# Fitting a helical minibinder to a DUF1311 domain

The surface this binder covers is built mainly from two loops of a DUF1311 domain-containing protein from Paracoccaceae. Both offer aliphatic side chains and accessible backbone, with acidic residues close by.

Target sequence: MRFSLAICLAVLPALPLQAASCGVDLAAVEARIAELEGRYSLILSDIGCDLPQLDAHQLMCTAAETPGDDLWRMGRLDDLAWVYAVENATGQEVDLINPPRDEAFIAARDACTDAACLCSVLTEHTNASLGGTSPYPQ

Starting minibinder, 76 residues: VSDEDYKPLTAEELAEFRRSYDEAMARLAETGELPSNAEKVRRALDFIARKVAAGTATPRDQRFVDKVAEQLRRRQ

Predicted starting complex, target first:
């Protein structure tokens, strides 16, 4: 019995549009990342994605593998934003191997258990760090 | 240094820097706390080394290596 079910796939699998976690203007976020990376080079995250232990880290790392999800890009922008704030405040070049960390922000980020919490914490910290040059509504 | 002063990264230069980087990080581990991004930077250098070997490394990759190298020298 020759059974060809090719017809059950006649509709191309429309991959569902992946919902962005935060709904920010991702093009604006990426443009600002590119601008700051041109100045500071790559600022590597403190979050490890090999075996993330915290809910917050798992959410961020899942977003890093999800092209339509803005959450990881928002984390990358925030890493750069803090470097910008520290350089403006101190006049000193930022150490790429031991970049400055905002411990209060890291604690708040790492306490998040859902994407909405991460969206809020990242948006607030990036707005505070970049001020009027932040891509987020204020 | 401006973008006009771009210098291509070579596999030999990157291998030499990678050994120097590993040695410096080993010393920091012995004397206390590794820098927070030490392993992340190492993995980025490994990724860039693969791009150099494949002929796909970019000026952005090379500027990253140069910046890390400059900052490492200041730690010594």
């Amino acid at each position: 019995m020759r059974f060809s079910l090719a017809i059950c796939l006649a509709v191309l699998p429309a991959l569902p549009l992946q919902a962005a976690s935060c709904g920010v203007d991702l093009a604006a976020v990426e443009a600002r990342i590119a601008e700051l990376e041109g100045r500071y080079s790559l600022i590597l995250s403190d979050i490890g994605c090999d075996l993330p232990q915290l809910d917050a880290h798992q959410l961020m790392c899942t977003a890093a593998e999800t092209p339509g999800d803005d959450l990881w890009r928002m984390g990358r922008l925030d890493d750069l934003a803090w470097v910008y704030a520290v350089e403006n405040a101190t006049g000193q070049e930022v150490d790429l191997i031991n970049p400055p960390r905002d411990e209060a922000f890291i604690a708040a980020r790492d306490a998040c258990t859902d994407a909405a919490c991460l969206c809020s914490v990242l948006t607030e910290h990036t707005n505070a760090s970049l001020g009027g040059t932040s891509p987020y509504p204020q | 240094v401006s973008d006009e002063d771009y210098k291509p990264l070579t596999a030999e230069e990157l291998a030499e820097f990678r050994r120097s980087y590993d040695e410096a990080m080993a010393r920091l581990a012995e004397t206390g706390e590794l820098p927070s991004n030490a392993e992340k930077v190492r993995r980025a250098l490994d990724f860039i080394a693969r791009k150099v070997a494949a002929g796909t490394a970019t000026p952005r990759d090379q500027r990253f290596v140069d910046k890390v190298a400059e900052q490492l020298r200041r730690r010594q």

Structures and effects on binding alike come from a computer model's assessment of the interface, not from measurement.

At the start, binder helix 2 lies against target L44, while its first turn and the preceding loop meet target I97 and N98. Helix 3 runs across target L42 and the stretch from target E93 to I97. Target residues are always marked as such; all others belong to the binder. Each mutant is compared with the parent sequence, the best design so far, and its replacements are kept only if it ranks better.

## Y21F, N37G and R75Y

Y21 only grazes target I97. N37 makes a main-chain hydrogen bond with target I97, rests against target I97 and P99, and hydrogen-bonds to target R101. R75 forms a salt bridge with target D95.

The mutant ranks better and becomes the parent sequence. F21 now packs against target I97, G37 keeps just the main-chain bond, and Y75 hydrogen-bonds to target D95 while covering both it and target I97. Nearby, V41 gains contact with target I97, R74 switches from target E93 to D95, and R43 trades target D50 for the backbone of target S45. Better burial of the target's isoleucine is a plausible reason, though no single replacement can take the credit.

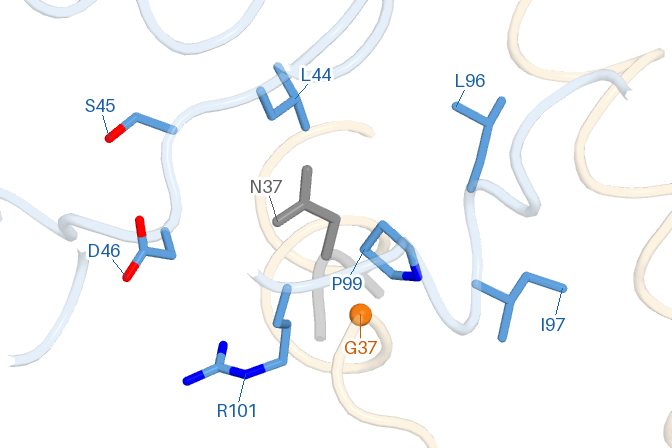
N37G near target I97, P99 and R101, with the old side chain gray, the new residue orange and target residues blue. The close-ups each come from a single predicted structure, whose polar contacts are dashed; some don't hold up in repeat predictions, and the text doesn't count them.

## V1Y, V41L and A44V

V1 has no lasting contact with the target. On helix 2, V41 touches target I97 and A44 touches target L44.

Together these replacements are predicted to be very harmful, and the binder can no longer be placed reliably. The branched side chains may crowd helix 2 against the target, and a β-branched valine suits a helix less well than alanine.

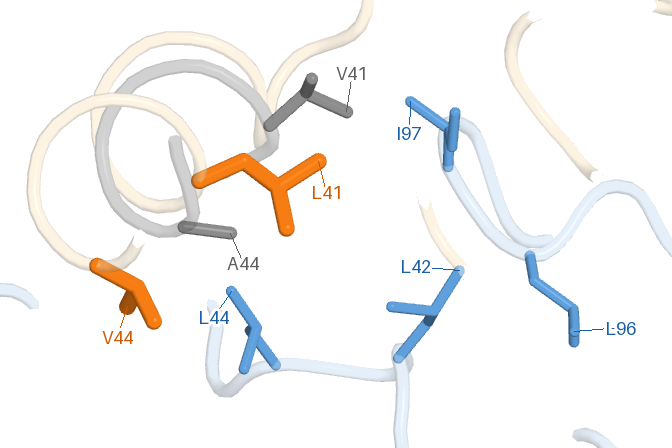
V41L and A44V with target L42, L44, L96 and I97.

## F64L, Q71F and R74M

All three sit on helix 3. F64 lies on target L42 and L96, Q71 hydrogen-bonds to the backbone of target V94 and L96, and R74 pairs with target D95.

This mutant ranks far worse, with no trustworthy binding arrangement. It removes an aromatic contact, a hydrogen-bonding amide and a charge at once, and any of these losses could matter.

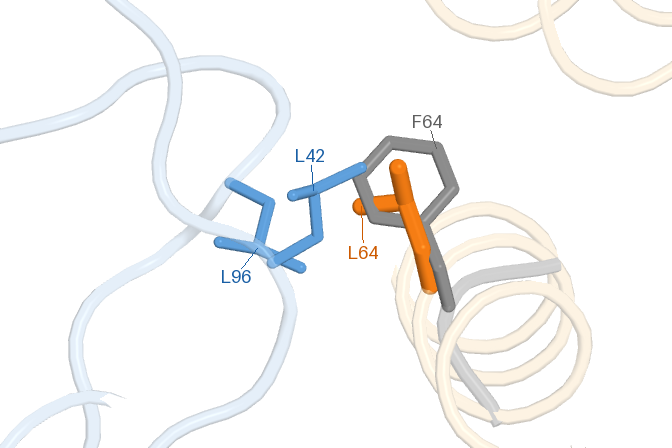
F64L laid onto the earlier design's pose, beside target L42 and L96.

## F21Y, F64L and R74Y

F21 reaches target I97 from helix 1, F64 spans target L42 and L96, and R74 makes its salt bridge with target D95.

The result ranks far worse, and the binder sits differently. L64 touches target L96 and I97, while neither tyrosine holds a steady contact. Leucine may be too small to bridge the two target loops, but its effect is mixed with the others.

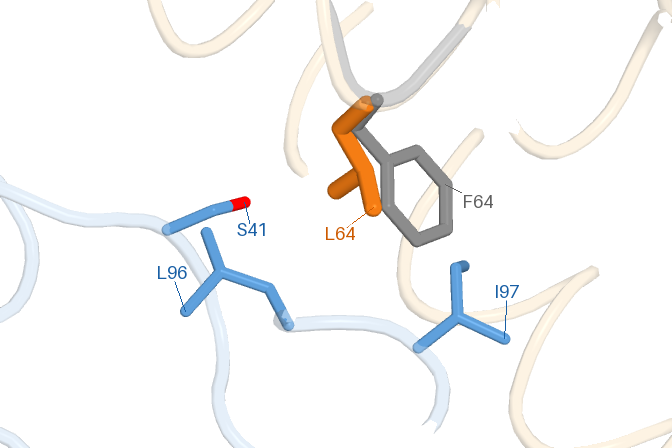
F64L near target S41, L96 and I97, with the old binder laid onto the new pose.

## R60K, F64V and Y75S

Along helix 3, R60 brushes target E37, F64 covers target L42 and L96, and Y75 lies over target D95 and I97.

The combination is predicted to be very harmful, leaving the binder's placement uncertain. Shrinking both aromatic side chains probably takes away much of the helix's packing surface.

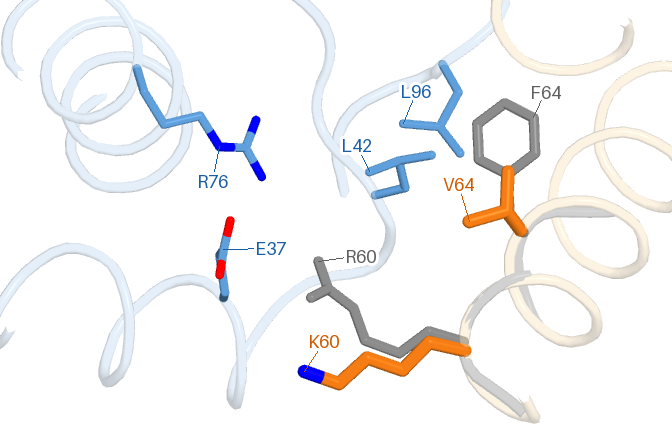
F64V and R60K laid onto the earlier design's pose, with target E37, L42, R76 and L96.

## Q71K

Q71 nestles against target D95 and L96 and hydrogen-bonds to the main chain of target V94 and L96.

On its own, this replacement ranks far worse. The binder moves, and K71 lies against target I97. An amide can both donate and accept hydrogen bonds, whereas lysine's amine only donates, so glutamine seems particularly well matched to this strip of backbone.

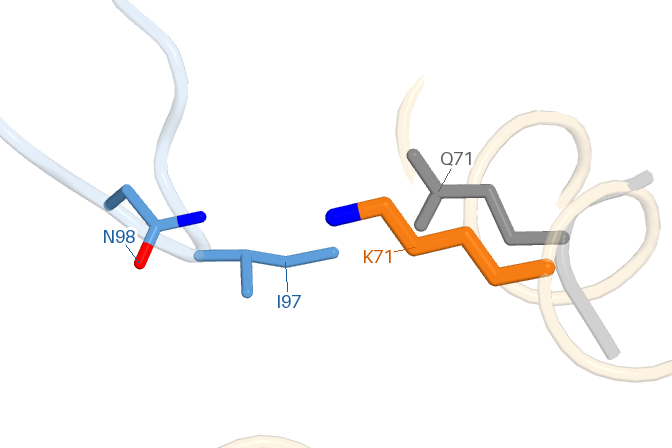
Q71K near target I97 and N98, with the old binder laid onto the new pose.

## P35V

P35, in the loop before helix 2, rests on target I97 and N98.

Valine here is predicted to be very harmful. The binder adopts another pose, in which V35 has no stable partner. Since valine is also nonpolar, what is lost is probably proline's ring shape and its restraint on the loop.

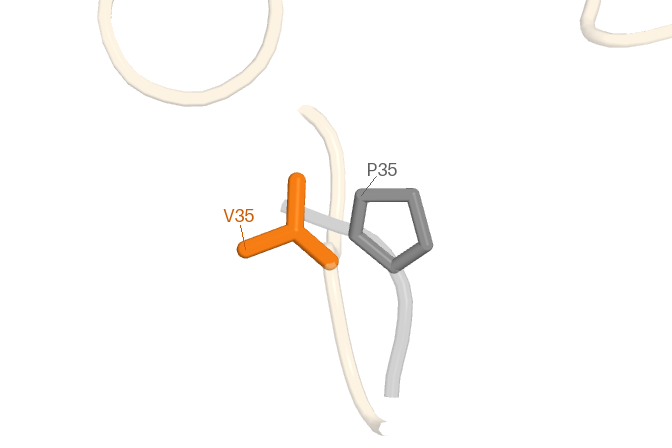
P35V with the old binder laid onto the new pose and no target residue near enough to draw.

## K67R

K67, on helix 3, pairs with target E93 and leans on target L96.

The replacement is predicted to be harmless but no improvement, so lysine stays. R67 keeps both partners and adds a salt bridge to target E87 and hydrogen bonds to the backbone of target Y40 and V94, while Q71 loses its packing against target L96. The added polar contacts may only repay that loss and the cost of shedding water.

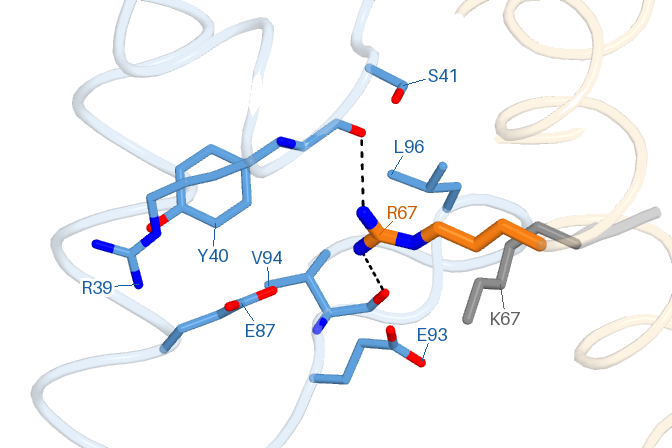
K67R among target Y40, E87, E93, V94 and L96.

## S36R, V65L and Y75R

S36 hydrogen-bonds to target N98 from the loop, V65 has no regular target partner, and Y75 covers target D95 and I97.

The mutant ranks worse. R36 hydrogen-bonds to target N98 and the backbone of target P99, but lies against the like charge of target R101. R75 pairs with target D95 and still touches target I97, which F21 and V41 now leave. Repulsion and looser packing could both contribute.

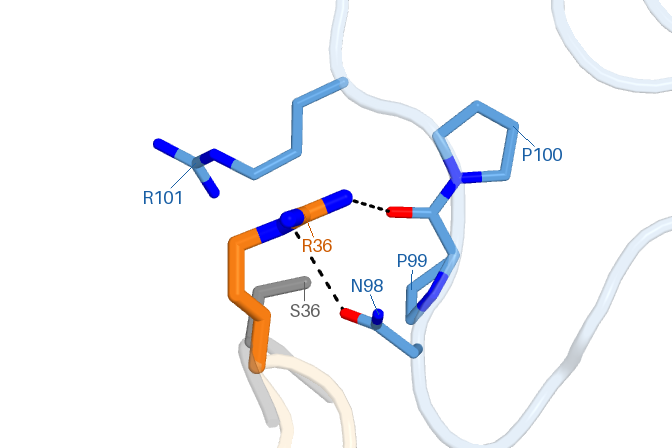
S36R beside target N98, P99, P100 and R101.

## A44M

A44 presents only a methyl group from helix 2 to target L44.

Methionine is predicted to be helpful and joins the parent sequence. It touches the same leucine, while R60 gains a hydrogen bond to the backbone of target S41, K67 reaches target L42, and R43 releases target S45. A long, flexible side chain probably molds around the leucine more fully. Valine here came with other replacements, so its own effect remains unknown.

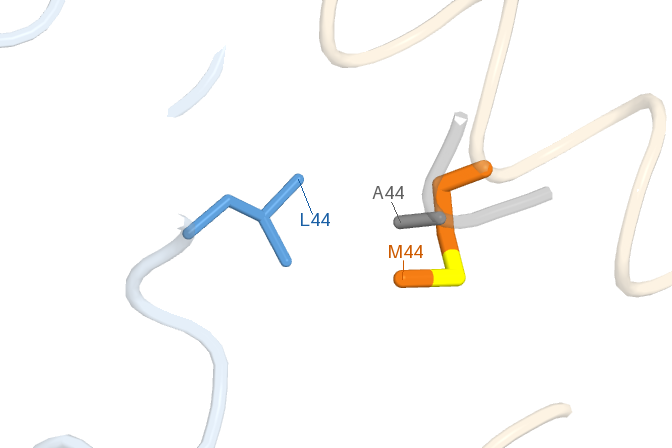
A44M beside target L44.

## A38L, R60M and K67E

A38, early in helix 2, just reaches target I97. R60 bonds to the backbone of target S41 near target R76, and K67 lies on target L42 and L96 while pairing with target E93.

This set ranks far worse and yields no dependable pose. Placing glutamate opposite target E93 is an obvious suspect, although crowding at position 38 or the lost R60 bond may share the blame.

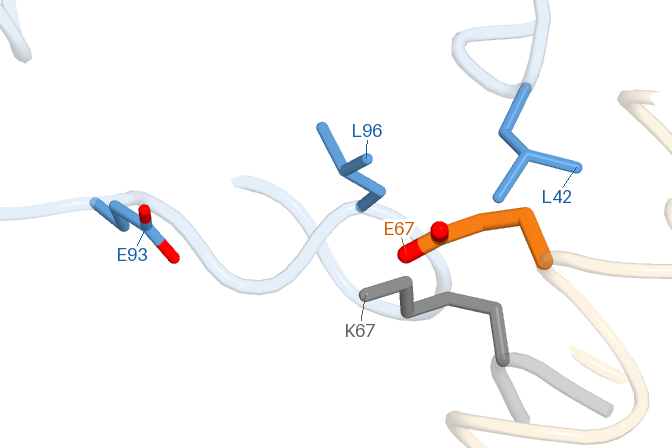
K67E with target L42, E93 and L96.

## D66A

D66 sits on helix 3 without any persistent target contact.

The mutant ranks worse, although alanine makes no such contact either. The interface contacts do not explain this; an effect within the binder is possible.

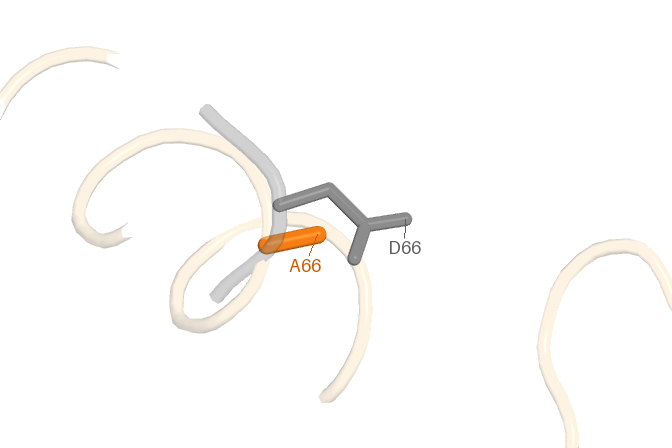
D66A, with no target residue close enough to show.

## M25Y, S36D and L72D

M25 and L72 meet target I97 from helices 1 and 3, and S36 hydrogen-bonds to target N98.

These replacements are predicted to be harmful. The pose changes, and none of the new residues stays in touch with the target. A carboxylate at position 72 would be costly to bury beside an isoleucine, which is one likely contributor.

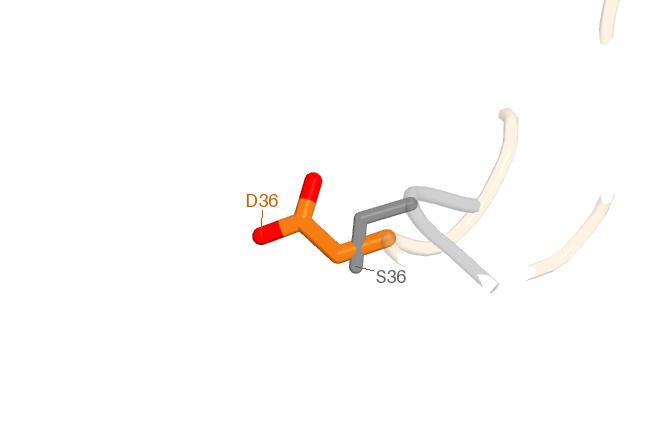
S36D with the old binder laid onto the new pose and no target residue in drawing range.

## F47L

F47 belongs to helix 2 and does not steadily engage the target.

The ranking is about the same, and the parent sequence keeps phenylalanine. L47 also stays off the interface, suggesting that either hydrophobic side chain serves here.

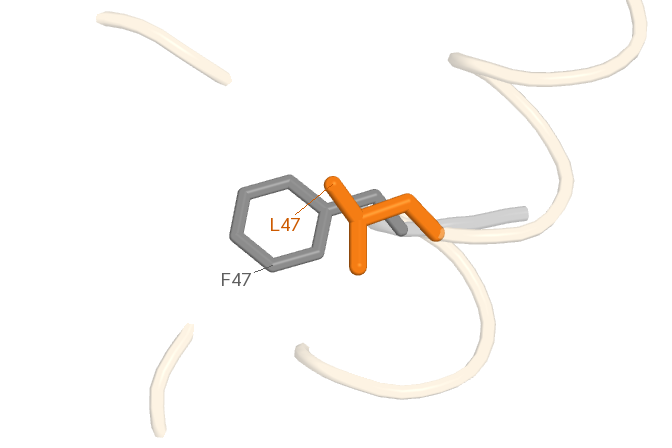
F47L, with no target residue near enough to draw.

## A38H, R60T and Y75F

A38 sits at the edge of target I97, R60 bonds to the main chain of target S41, and Y75 covers target D95 and I97 while hydrogen-bonding to the aspartate.

This mutant ranks far worse, and its position on the target is uncertain. Phenylalanine lacks the hydroxyl for bonding to target D95, threonine has a much shorter reach than arginine, and histidine may crowd target I97; the three effects cannot be separated.

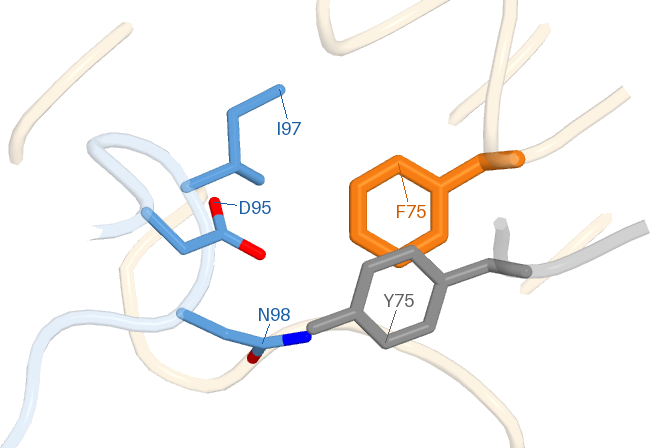
Y75F with target D95, I97 and N98.

## E13Q, R18M and E30A

These three charged residues of helix 1 have no sustained contact with the target.

The mutant ranks better, and all three replacements are carried forward. The new residues also lack target partners, so contacts offer no explanation. Altered helix stability or charge distribution might be responsible.

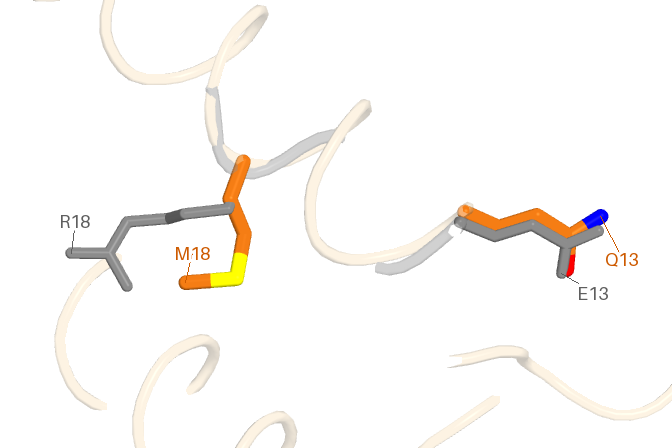
E13Q and R18M, with no target residue close enough to appear.

## M25V, A38K and R74K

M25 touches target I97, A38 now makes a main-chain hydrogen bond with that same residue, and R74 pairs with target D95.

The set is predicted to be very harmful. All three positions lose their contacts, and R60 lets go of target S41. A shorter side chain at 25 and a bulky, charged one at 38 may spoil the fit around target I97, while lysine may not reproduce arginine's reach.

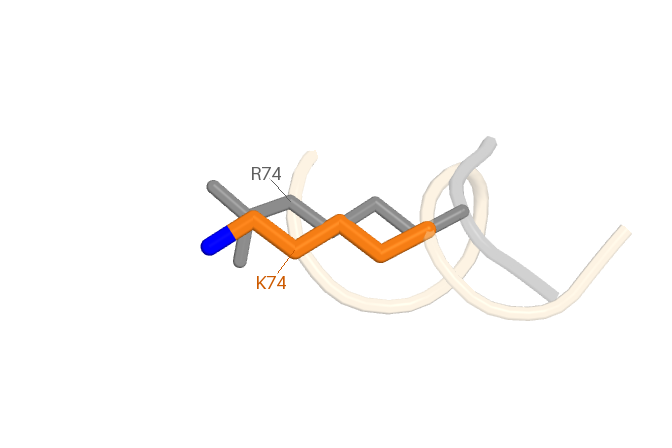
R74K with the old binder laid onto the new pose and no target residue close enough to draw.

## The resulting design

The best design overall carries E13Q, R18M, Y21F, E30A, N37G, A44M and R75Y. It ranks far better than the start, and its interface is predicted with confidence.

Final sequence: VSDEDYKPLTAEQLAEFMRSFDEAMARLAATGELPSGAEKVRRMLDFIARKVAAGTATPRDQRFVDKVAEQLRRYQ

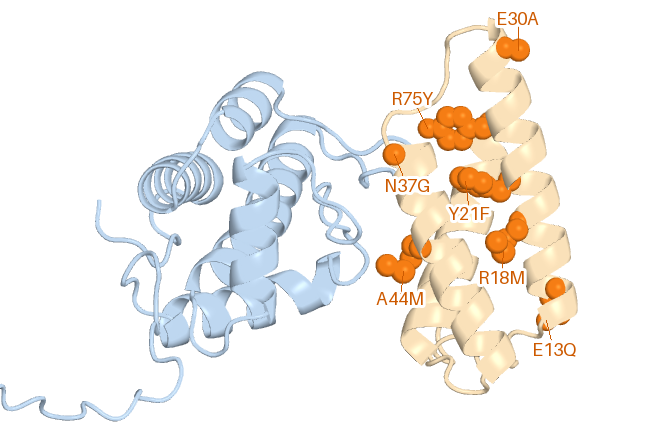
The whole final complex, with the target pale blue, the binder pale orange and side chains that differ from the start as orange spheres.

## What this target wants from a binder

The predictions favor a largely nonpolar pocket around target I97, formed by F21, M25, P35, V68, L72 and Y75. Beside it, the small G37 and A38 hydrogen-bond to that residue's backbone, and S36 bonds to target N98. They also favor an aromatic F64 spanning target L42, L44 and L96, a flexible M44 on target L44, and the amide of Q71 against the backbone of target V94 and L96. At the acidic edge, lysine or arginine at 67 suits target E93, while R74 and Y75 engage target D95.

The clearest replacements to avoid are P35V and Q71K, each predicted to be very harmful alone. Less certainly, since they come in combinations, the predictions disfavor bulk at 38, smaller side chains at 64, charge at 36, and acids at 67 or 72. Positions away from the interface deserve care too, as the predictions prefer aspartate to alanine at 66 and favor the less charged helix 1 without any direct contact to account for it.